# Mutational notes on a nanobody against a DUF192 domain-containing protein

## Starting design and binding site

The target was a DUF192 domain-containing protein from Clostridia, and the binder was a nanobody. The binding effects and structures described here all came from computation, and none was measured. Residues are numbered sequentially along each chain, not by an antibody scheme.

Target sequence: MKVTNLANGKTVAEKVSVAKSFLKRAKGLLFSPPLKENRGLWIEPCNAVHTFFMSYDIDVIFLSENCEVLHIIESMKPWKISKIVPESKAVLELPAGTAKRIPINIGDRFRLLSEDEQTN

Starting nanobody sequence: QVQLQESGGGLVQAGGSLRLSCAASGRTSGLFFMGWFRQAPGKEREFVATVVLSVDITVYADFVKGRFTLSRDNAKNMVYLQMNSLKPEDTAVYYCGAAPGGGYFGTVDSYLYWGQGTQVTVSS

Backbone model:
Amino acid sequence: MKVTNLANGKTVAEKVSVAKSFLKRAKGLLFSPPLKENRGLWIEPCNAVHTFFMSYDIDVIFLSENCEVLHIIESMKPWKISKIVPESKAVLELPAGTAKRIPINIGDRFRLLSEDEQTN
Amino acid sequence: QVQLQESGGGLVQAGGSLRLSCAASGRTSGLFFMGWFRQAPGKEREFVATVVLSVDITVYADFVKGRFTLSRDNAKNMVYLQMNSLKPEDTAVYYCGAAPGGGYFGTVDSYLYWGQGTQVTVSS
């Protein structure tokens, strides 16, 4: 799945893995190497995250049902826990620094291109 | 396999207090979260509070506003929800939920094991 920021037309991530099943969501980024540039993890449904037992920073983007950015945690350190973000329906986890580089701002809308997410 | 048993529900007047208990049994050594959700008639099950068992950190829903306190027994397999200053809108079935892991805790889809629920009714 490819994700673009409609506010500026820039690609947020080229290859976003999607976690919707319990097992994929329970795994998350645990036991994974740090996300490579242009990769991400989309978690749905999700309205809160923690980073206990992680060893690297991530950017965390909270999104509404309409893919509008509700909240951003830039460079979330290991061993942290987020608040509950009301109305968040999904979270996009990105390499640390991505939100500043693109940039990504609260109120931006994302476009999802499911080329890697086929109807099975 | 984990089994969860809630207790402590009942009828109480507005402004009153109740203490809910949840006992976990079975293969509990892998549990990472234990927490409480509630479901009012005609509504979806909503997050109330959870504890991250390994670090003993609690998280509360905003509507709690300091009225509820989640705590644990020394046994580590018991969680309690002390509910004070109860309001009629707190009327719901309260469910204990538990999960073996994951980075996500605020939605029902993050929890693998559930109790059968305990009714809390707050009269005006």

The modelled site on the target combined a helix (F22, R25, A26, L29), strand residues (L41, I43, E93) and loops, chiefly P45 to M54 and W79 to I84. It was largely nonpolar, with charge at R25 and E93.

All three CDRs of the binder took part. In CDR1, F32 lay against target H50 and F53, and F33 against H50. In CDR2, V52, V55 and I57 contacted target F52, while V59 met I81. Framework F47 touched I84.

CDR3 made the widest contact. P100 and L112 rested on target F22. The backbones of G102 and G103 hydrogen bonded to the target around A26 and H50, and that of G106 to N47. Y104 reached R25, I43, C46, V49 and E93, with a hydrogen bond to E93. F105 sat among A48, V49, I81 and I84. T107, S110 and the backbone of D109 hydrogen bonded to R25.

## V52→I with G103→R

Variant V52→I, G103→R; predicted classification: strongly affinity-enhancing. Both mutations were carried into the template. In CDR2, V52 had touched target F52, and I52 reached H50 as well. In CDR3, G103 had offered only a backbone hydrogen bond to H50. R103 kept that bond and added a side-chain hydrogen bond to the H50 backbone, contacts with L30 and M54, and a salt bridge with E93. The pairing of opposite charges at E93 probably helped, although the two mutations were not separated.

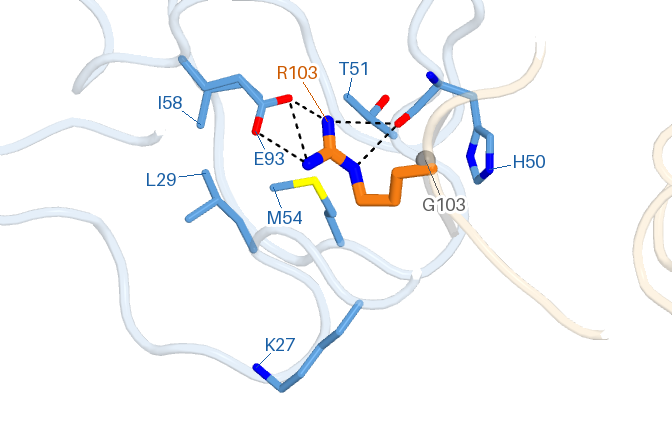
Close-up of G103→R, with the old side chain in gray, the new one in orange, and target residues K27, L29, H50, T51, M54, I58 and E93 in blue. Throughout, dashed lines are the polar contacts of just the one model drawn; the description keeps to bonds found in a majority of the models.

## F33→T with R103→L

Together, F33→T and R103→L appeared to impair binding to the target severely, according to the prediction, and the template was retained. F33 had lain against target H50, and T33 made no steady contact. L103 kept the backbone hydrogen bond and some contact with H50, but lost the salt bridge with E93 and the contacts with L30 and M54. A likely reason is that leucine carries no charge to answer E93, though the loss at position 33 may have contributed.

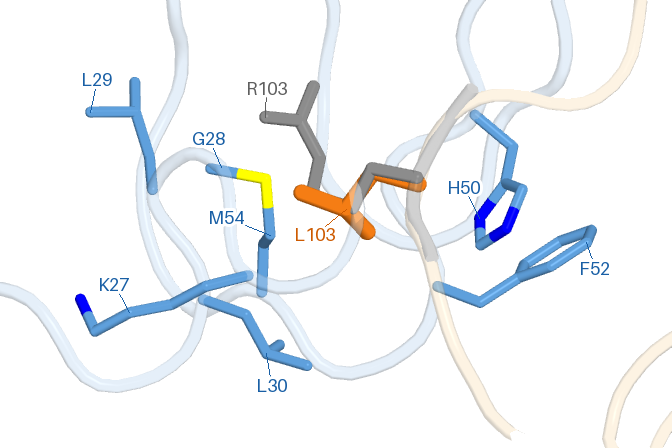
Close-up of R103→L with target residues K27, G28, L29, L30, H50, F52 and M54.

## I57→W with F105→Q

The binder with I57→W and F105→Q was predicted to be a far weaker hit than the template, which stayed unchanged. I57 had contacted target F52 from CDR2, and F105 had filled a mostly nonpolar area formed by A48, V49, H50, I81 and I84. The variant's placement was too uncertain to assign new contacts to either residue. Polar glutamine seems a poor match for that area, but the contacts could not confirm this or rule out a cost from tryptophan.

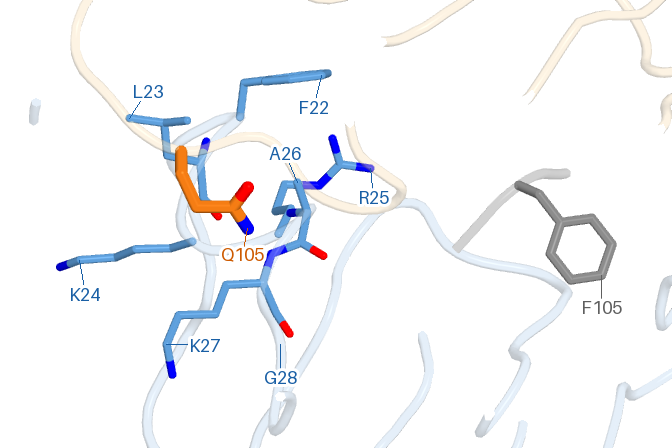
Close-up of F105→Q, the variant laid onto the earlier design's pose, with target residues F22, L23, K24, R25, A26, K27 and G28.

## F33→L with T107→R

Against the target, F33→L and T107→R made for a much worse binder by prediction, and neither was kept. L33 lost the steady contact that F33 had made with target H50. In CDR3, T107 had rested on C46 and N47; R107 kept both and added P45, but its positive charge lay close to that of K89. Binder F105 also lost I84. Repulsion between the like charges may have contributed, alongside the lost aromatic contact at position 33.

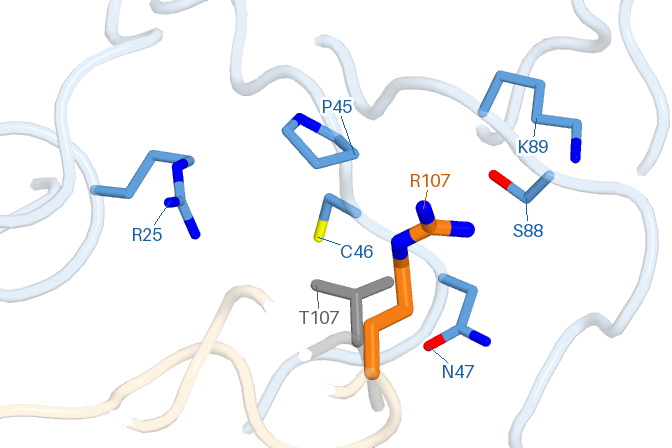
Close-up of T107→R with target residues R25, P45, C46, N47, S88 and K89.

## F32→H with R103→E

Introduced into the binder, F32→H and R103→E gave a predicted affinity that was badly compromised, so the template stood. F32 had packed against target H50 and F53, whereas H32 made only marginal contact with them. E103 retained the backbone hydrogen bond with H50 and gained a side-chain one to the backbone of L29, but it replaced the salt bridge with a negative charge near E93. That reversal of charge is a plausible cause, with the weakened contact at position 32 as another.

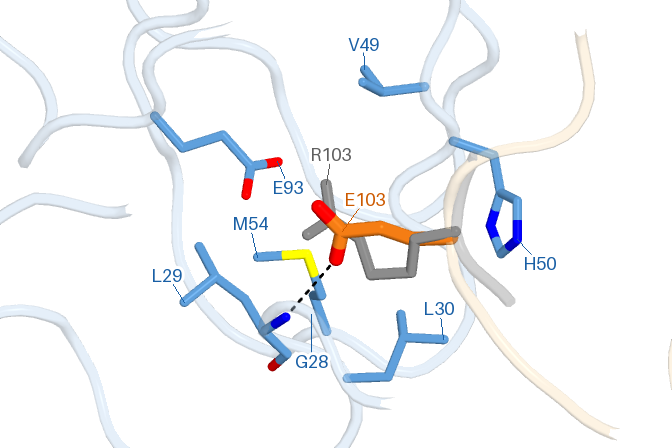
Close-up of R103→E with target residues G28, L29, L30, V49, H50, M54 and E93.

## G102→S with R103→M

Owing to G102→S and R103→M, the complex was expected to weaken, and the template was not altered. S102 kept the backbone hydrogen bond to target H50 that G102 had made, and gained contact with A26. M103 lay against G28, L29, L30 and M54 and kept its own backbone bond with H50, but gave up the salt bridge with E93. The added nonpolar contact apparently did not make up for the lost charge pairing, though any cost of serine was not isolated.

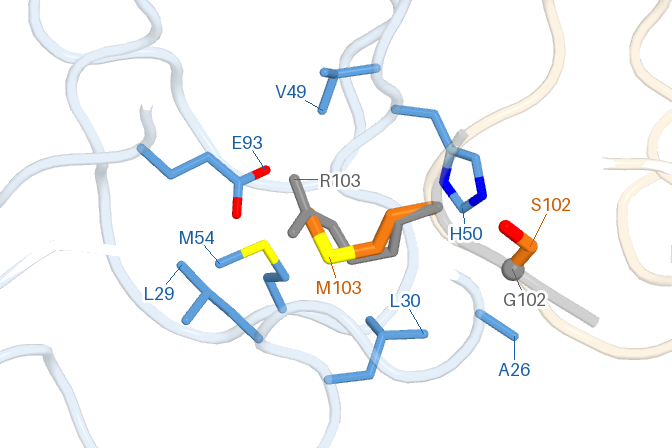
Close-up of R103→M and G102→S with target residues A26, L29, L30, V49, H50, M54 and E93.

## G102→T with R103→L

Variant G102→T, R103→L; predicted classification: strongly affinity-reducing. Neither mutation entered the template. G102 had hydrogen bonded to target H50 through its backbone, and R103 had bridged to E93. No reliable placement emerged for the replacements, so their contacts cannot explain the result. Leucine's lack of charge is again one possible reason, and threonine's extra bulk beside it may also have mattered.

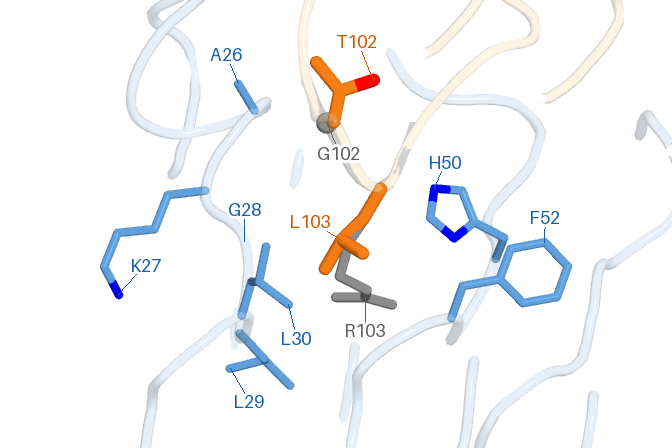
Close-up of R103→L and G102→T with target residues A26, K27, G28, L29, L30, H50 and F52.

## S54→I with Y111→V

S54→I and Y111→V together appeared to impair binding to the target strongly, by prediction, and the template was kept. In CDR2, S54 had only grazed target F53, and I54 packed firmly against it. In CDR3, position 111 stayed at the margin of F22 before and after. Elsewhere, F32 lost F53, while F33 and I52 both lost H50. The new nonpolar contact seems to have come at the expense of others nearby, although the share due to each mutation is unknown.

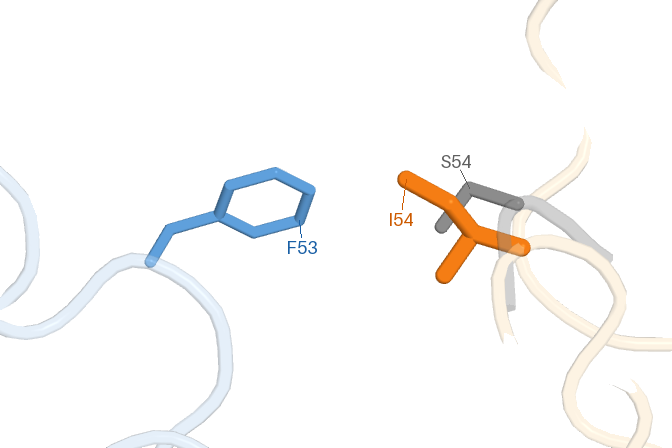
Close-up of S54→I with target residue F53.

## D109→E with S110→D

The binder with D109→E and S110→D was predicted to be a stronger hit than the template, and both mutations were carried forward alongside I52 and R103. D109 had contacted target P45 and hydrogen bonded to R25 through its backbone; E109 kept P45 but not that bond. S110 had been marginal to F22 and R25, whereas D110 formed a salt bridge with R25. The new pairing of opposite charges is the likeliest benefit, though the two mutations were tested only as a pair.

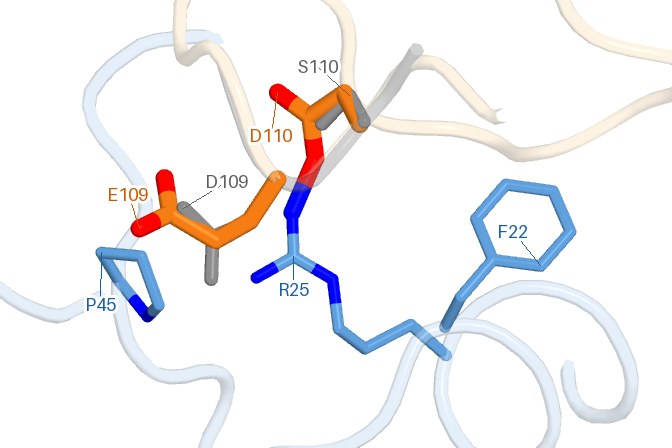
Close-up of D109→E and S110→D with target residues F22, R25 and P45.

## I57→T with Y104→S

Against the target, I57→T and Y104→S made for a binder predicted to be about as good as the template, which was left as it was. T57 only grazed target F52, where I57 had packed. Y104 had contacted R25, I43, C46, V49 and E93, with a hydrogen bond to E93; S104 had only slight contact with P45, C46 and A48. Such a large loss of contact would suggest a cost, and the contacts do not explain why none was predicted.

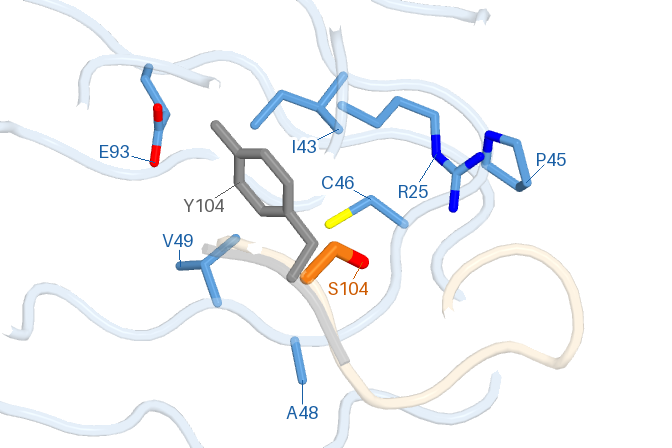
Close-up of Y104→S with target residues R25, I43, P45, C46, A48, V49 and E93.

## F32→V with T107→P

Introduced into the binder, F32→V and T107→P gave a predicted affinity that was severely compromised, and the template did not change. F32 had rested on target H50 and F53, and T107 on P45 and C46. The variant could not be placed with confidence, so its contacts offer no firm explanation. Valine's smaller nonpolar surface at position 32 is one possible cause, but the proline may equally have been responsible.

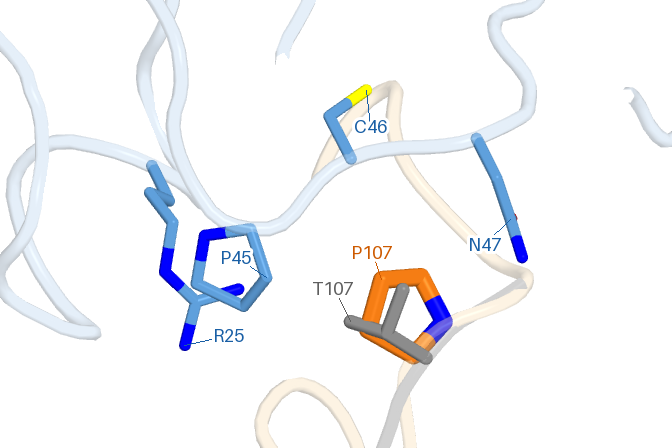
Close-up of T107→P with target residues R25, P45, C46 and N47.

## R103→G with E109→D

Owing to R103→G and E109→D, the complex was predicted to weaken, and the template kept R103 and E109. G103 held on to the backbone hydrogen bond with target H50, but the side-chain bond, the contact with M54 and the salt bridge with E93 all vanished. D109 still touched P45 and regained a backbone hydrogen bond to R25, while G102 gained one with A26. These gains apparently did not offset the loss of arginine's charge.

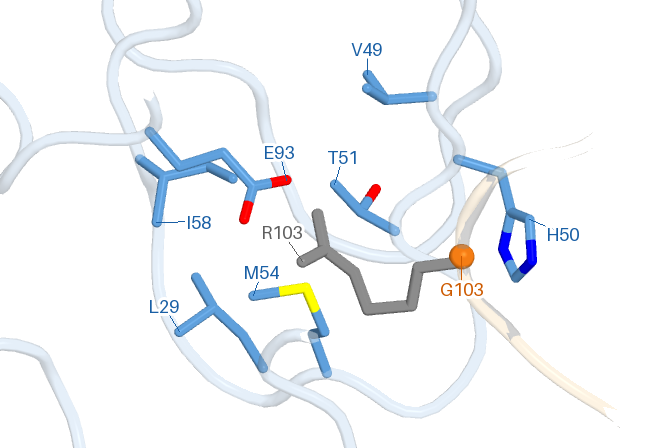
Close-up of R103→G with target residues L29, V49, H50, T51, M54, I58 and E93.

## R103→E with F105→Y

Variant R103→E, F105→Y; predicted classification: strongly affinity-reducing. The template was unchanged. R103 had paired with target E93, and F105 had lain among A48, V49, H50, I81 and I84. The variant's pose was too doubtful to show what replaced those contacts. Glutamate would put a negative charge where E93 favored a positive one, and tyrosine would bring a polar hydroxyl into a mostly nonpolar area; either could have contributed.

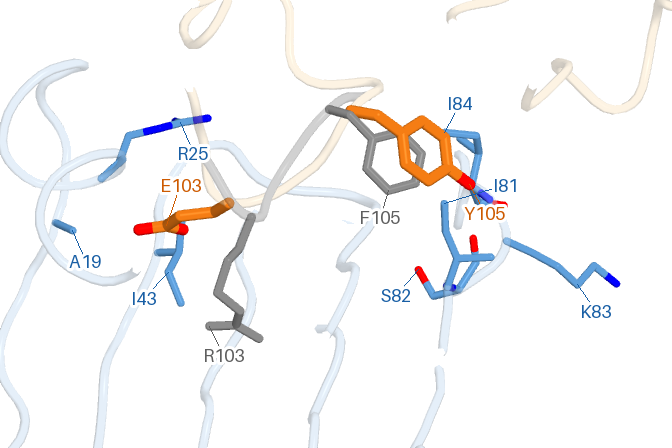
Close-up of R103→E and F105→Y, the variant laid onto the earlier design's pose, with target residues A19, R25, I43, I81, S82, K83 and I84.

## S54→I with R103→G

Together, S54→I and R103→G appeared to impair binding to the target, again by prediction, and neither was adopted. I54 packed against target F53, which S54 had only grazed. G103 kept its backbone hydrogen bond with H50 but lost every side-chain contact, including the salt bridge with E93. The extra nonpolar contact in CDR2 evidently did not compensate in the model, and the missing positive charge is the likelier reason.

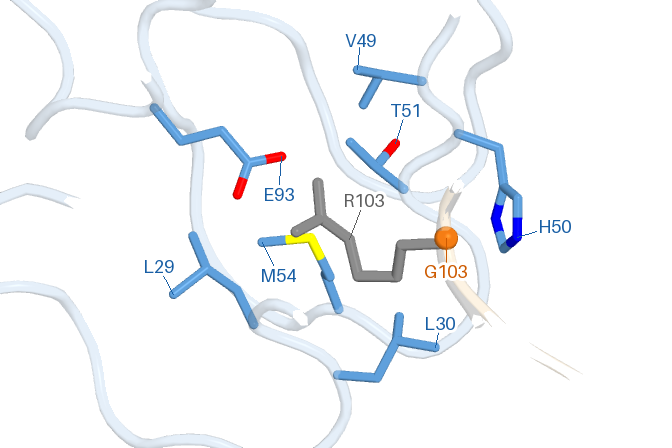
Close-up of R103→G with target residues L29, L30, V49, H50, T51, M54 and E93.

## P100→A with Y104→P

The binder with P100→A and Y104→P was predicted to be a far weaker hit than the template, which therefore remained in place. A100 lost the steady contact that P100 had made with target F22. P104 kept only R25 from the wide contact of Y104, and neighboring R103 shifted, losing its packing on H50 while gaining a backbone hydrogen bond with A26. Because Y104→S had cost nothing in its own pairing, lost tyrosine contacts alone are a weak explanation; proline's restriction of the backbone may have added to the harm.

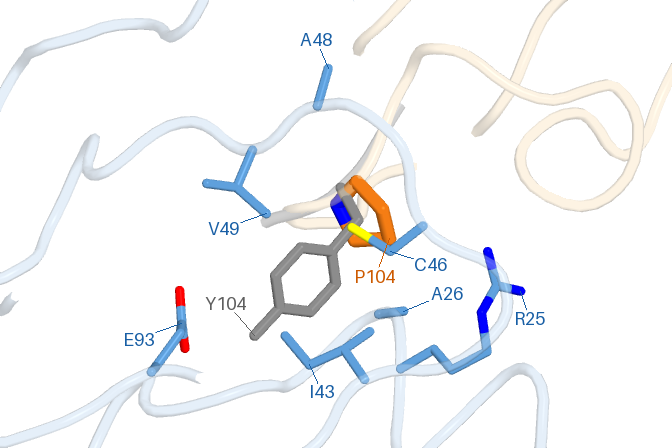
Close-up of Y104→P with target residues R25, A26, I43, C46, A48, V49 and E93.

## Final design

The best design overall carried V52→I, G103→R, D109→E and S110→D. It was predicted to bind far better than the starting nanobody, with moderate confidence in its modelled interface.

Final nanobody sequence: QVQLQESGGGLVQAGGSLRLSCAASGRTSGLFFMGWFRQAPGKEREFVATVILSVDITVYADFVKGRFTLSRDNAKNMVYLQMNSLKPEDTAVYYCGAAPGGRYFGTVEDYLYWGQGTQVTVSS

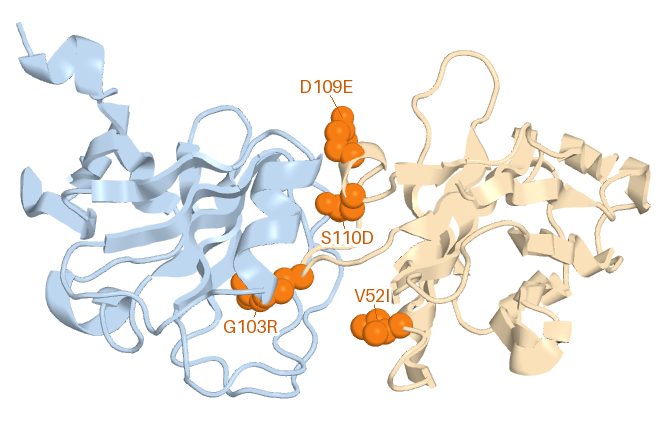
The whole final complex, with the target in pale blue, the binder in pale orange, and the side chains that differ from the start as orange spheres.

## What this target wants from a binder

The predictions favored charge pairing at two points in CDR3. Position 103 called for a positively charged side chain facing target E93: arginine arrived with a large gain, and glycine, leucine, methionine and glutamate all fared worse, though always with a second mutation. Position 110 appeared to suit an acid facing R25, but aspartate was tested only beside D109→E. Whether glutamate at 109 helped remains open.

Nonpolar aromatic side chains were favored at 32 and 33, against H50 and F53, and at 105, against A48, V49, I81 and I84. Smaller or more polar replacements accompanied large losses there, but never alone. Isoleucine at 52 fitted beside F52 and H50, with its own share of the gain unresolved.

Some contacts mattered less than they looked. Y104→S with I57→T was predicted to be neutral, so neither tyrosine at 104 nor isoleucine at 57 seemed essential, though proline at 104 was a riskier choice.

The predictions advised against acids or uncharged residues at 103, and for caution over side chains at 102, arginine or proline at 107, and isoleucine at 54, whose added contact with F53 never came with a gain. Since every variant joined two mutations, these cautions are leads for single-mutation tests, not settled rules.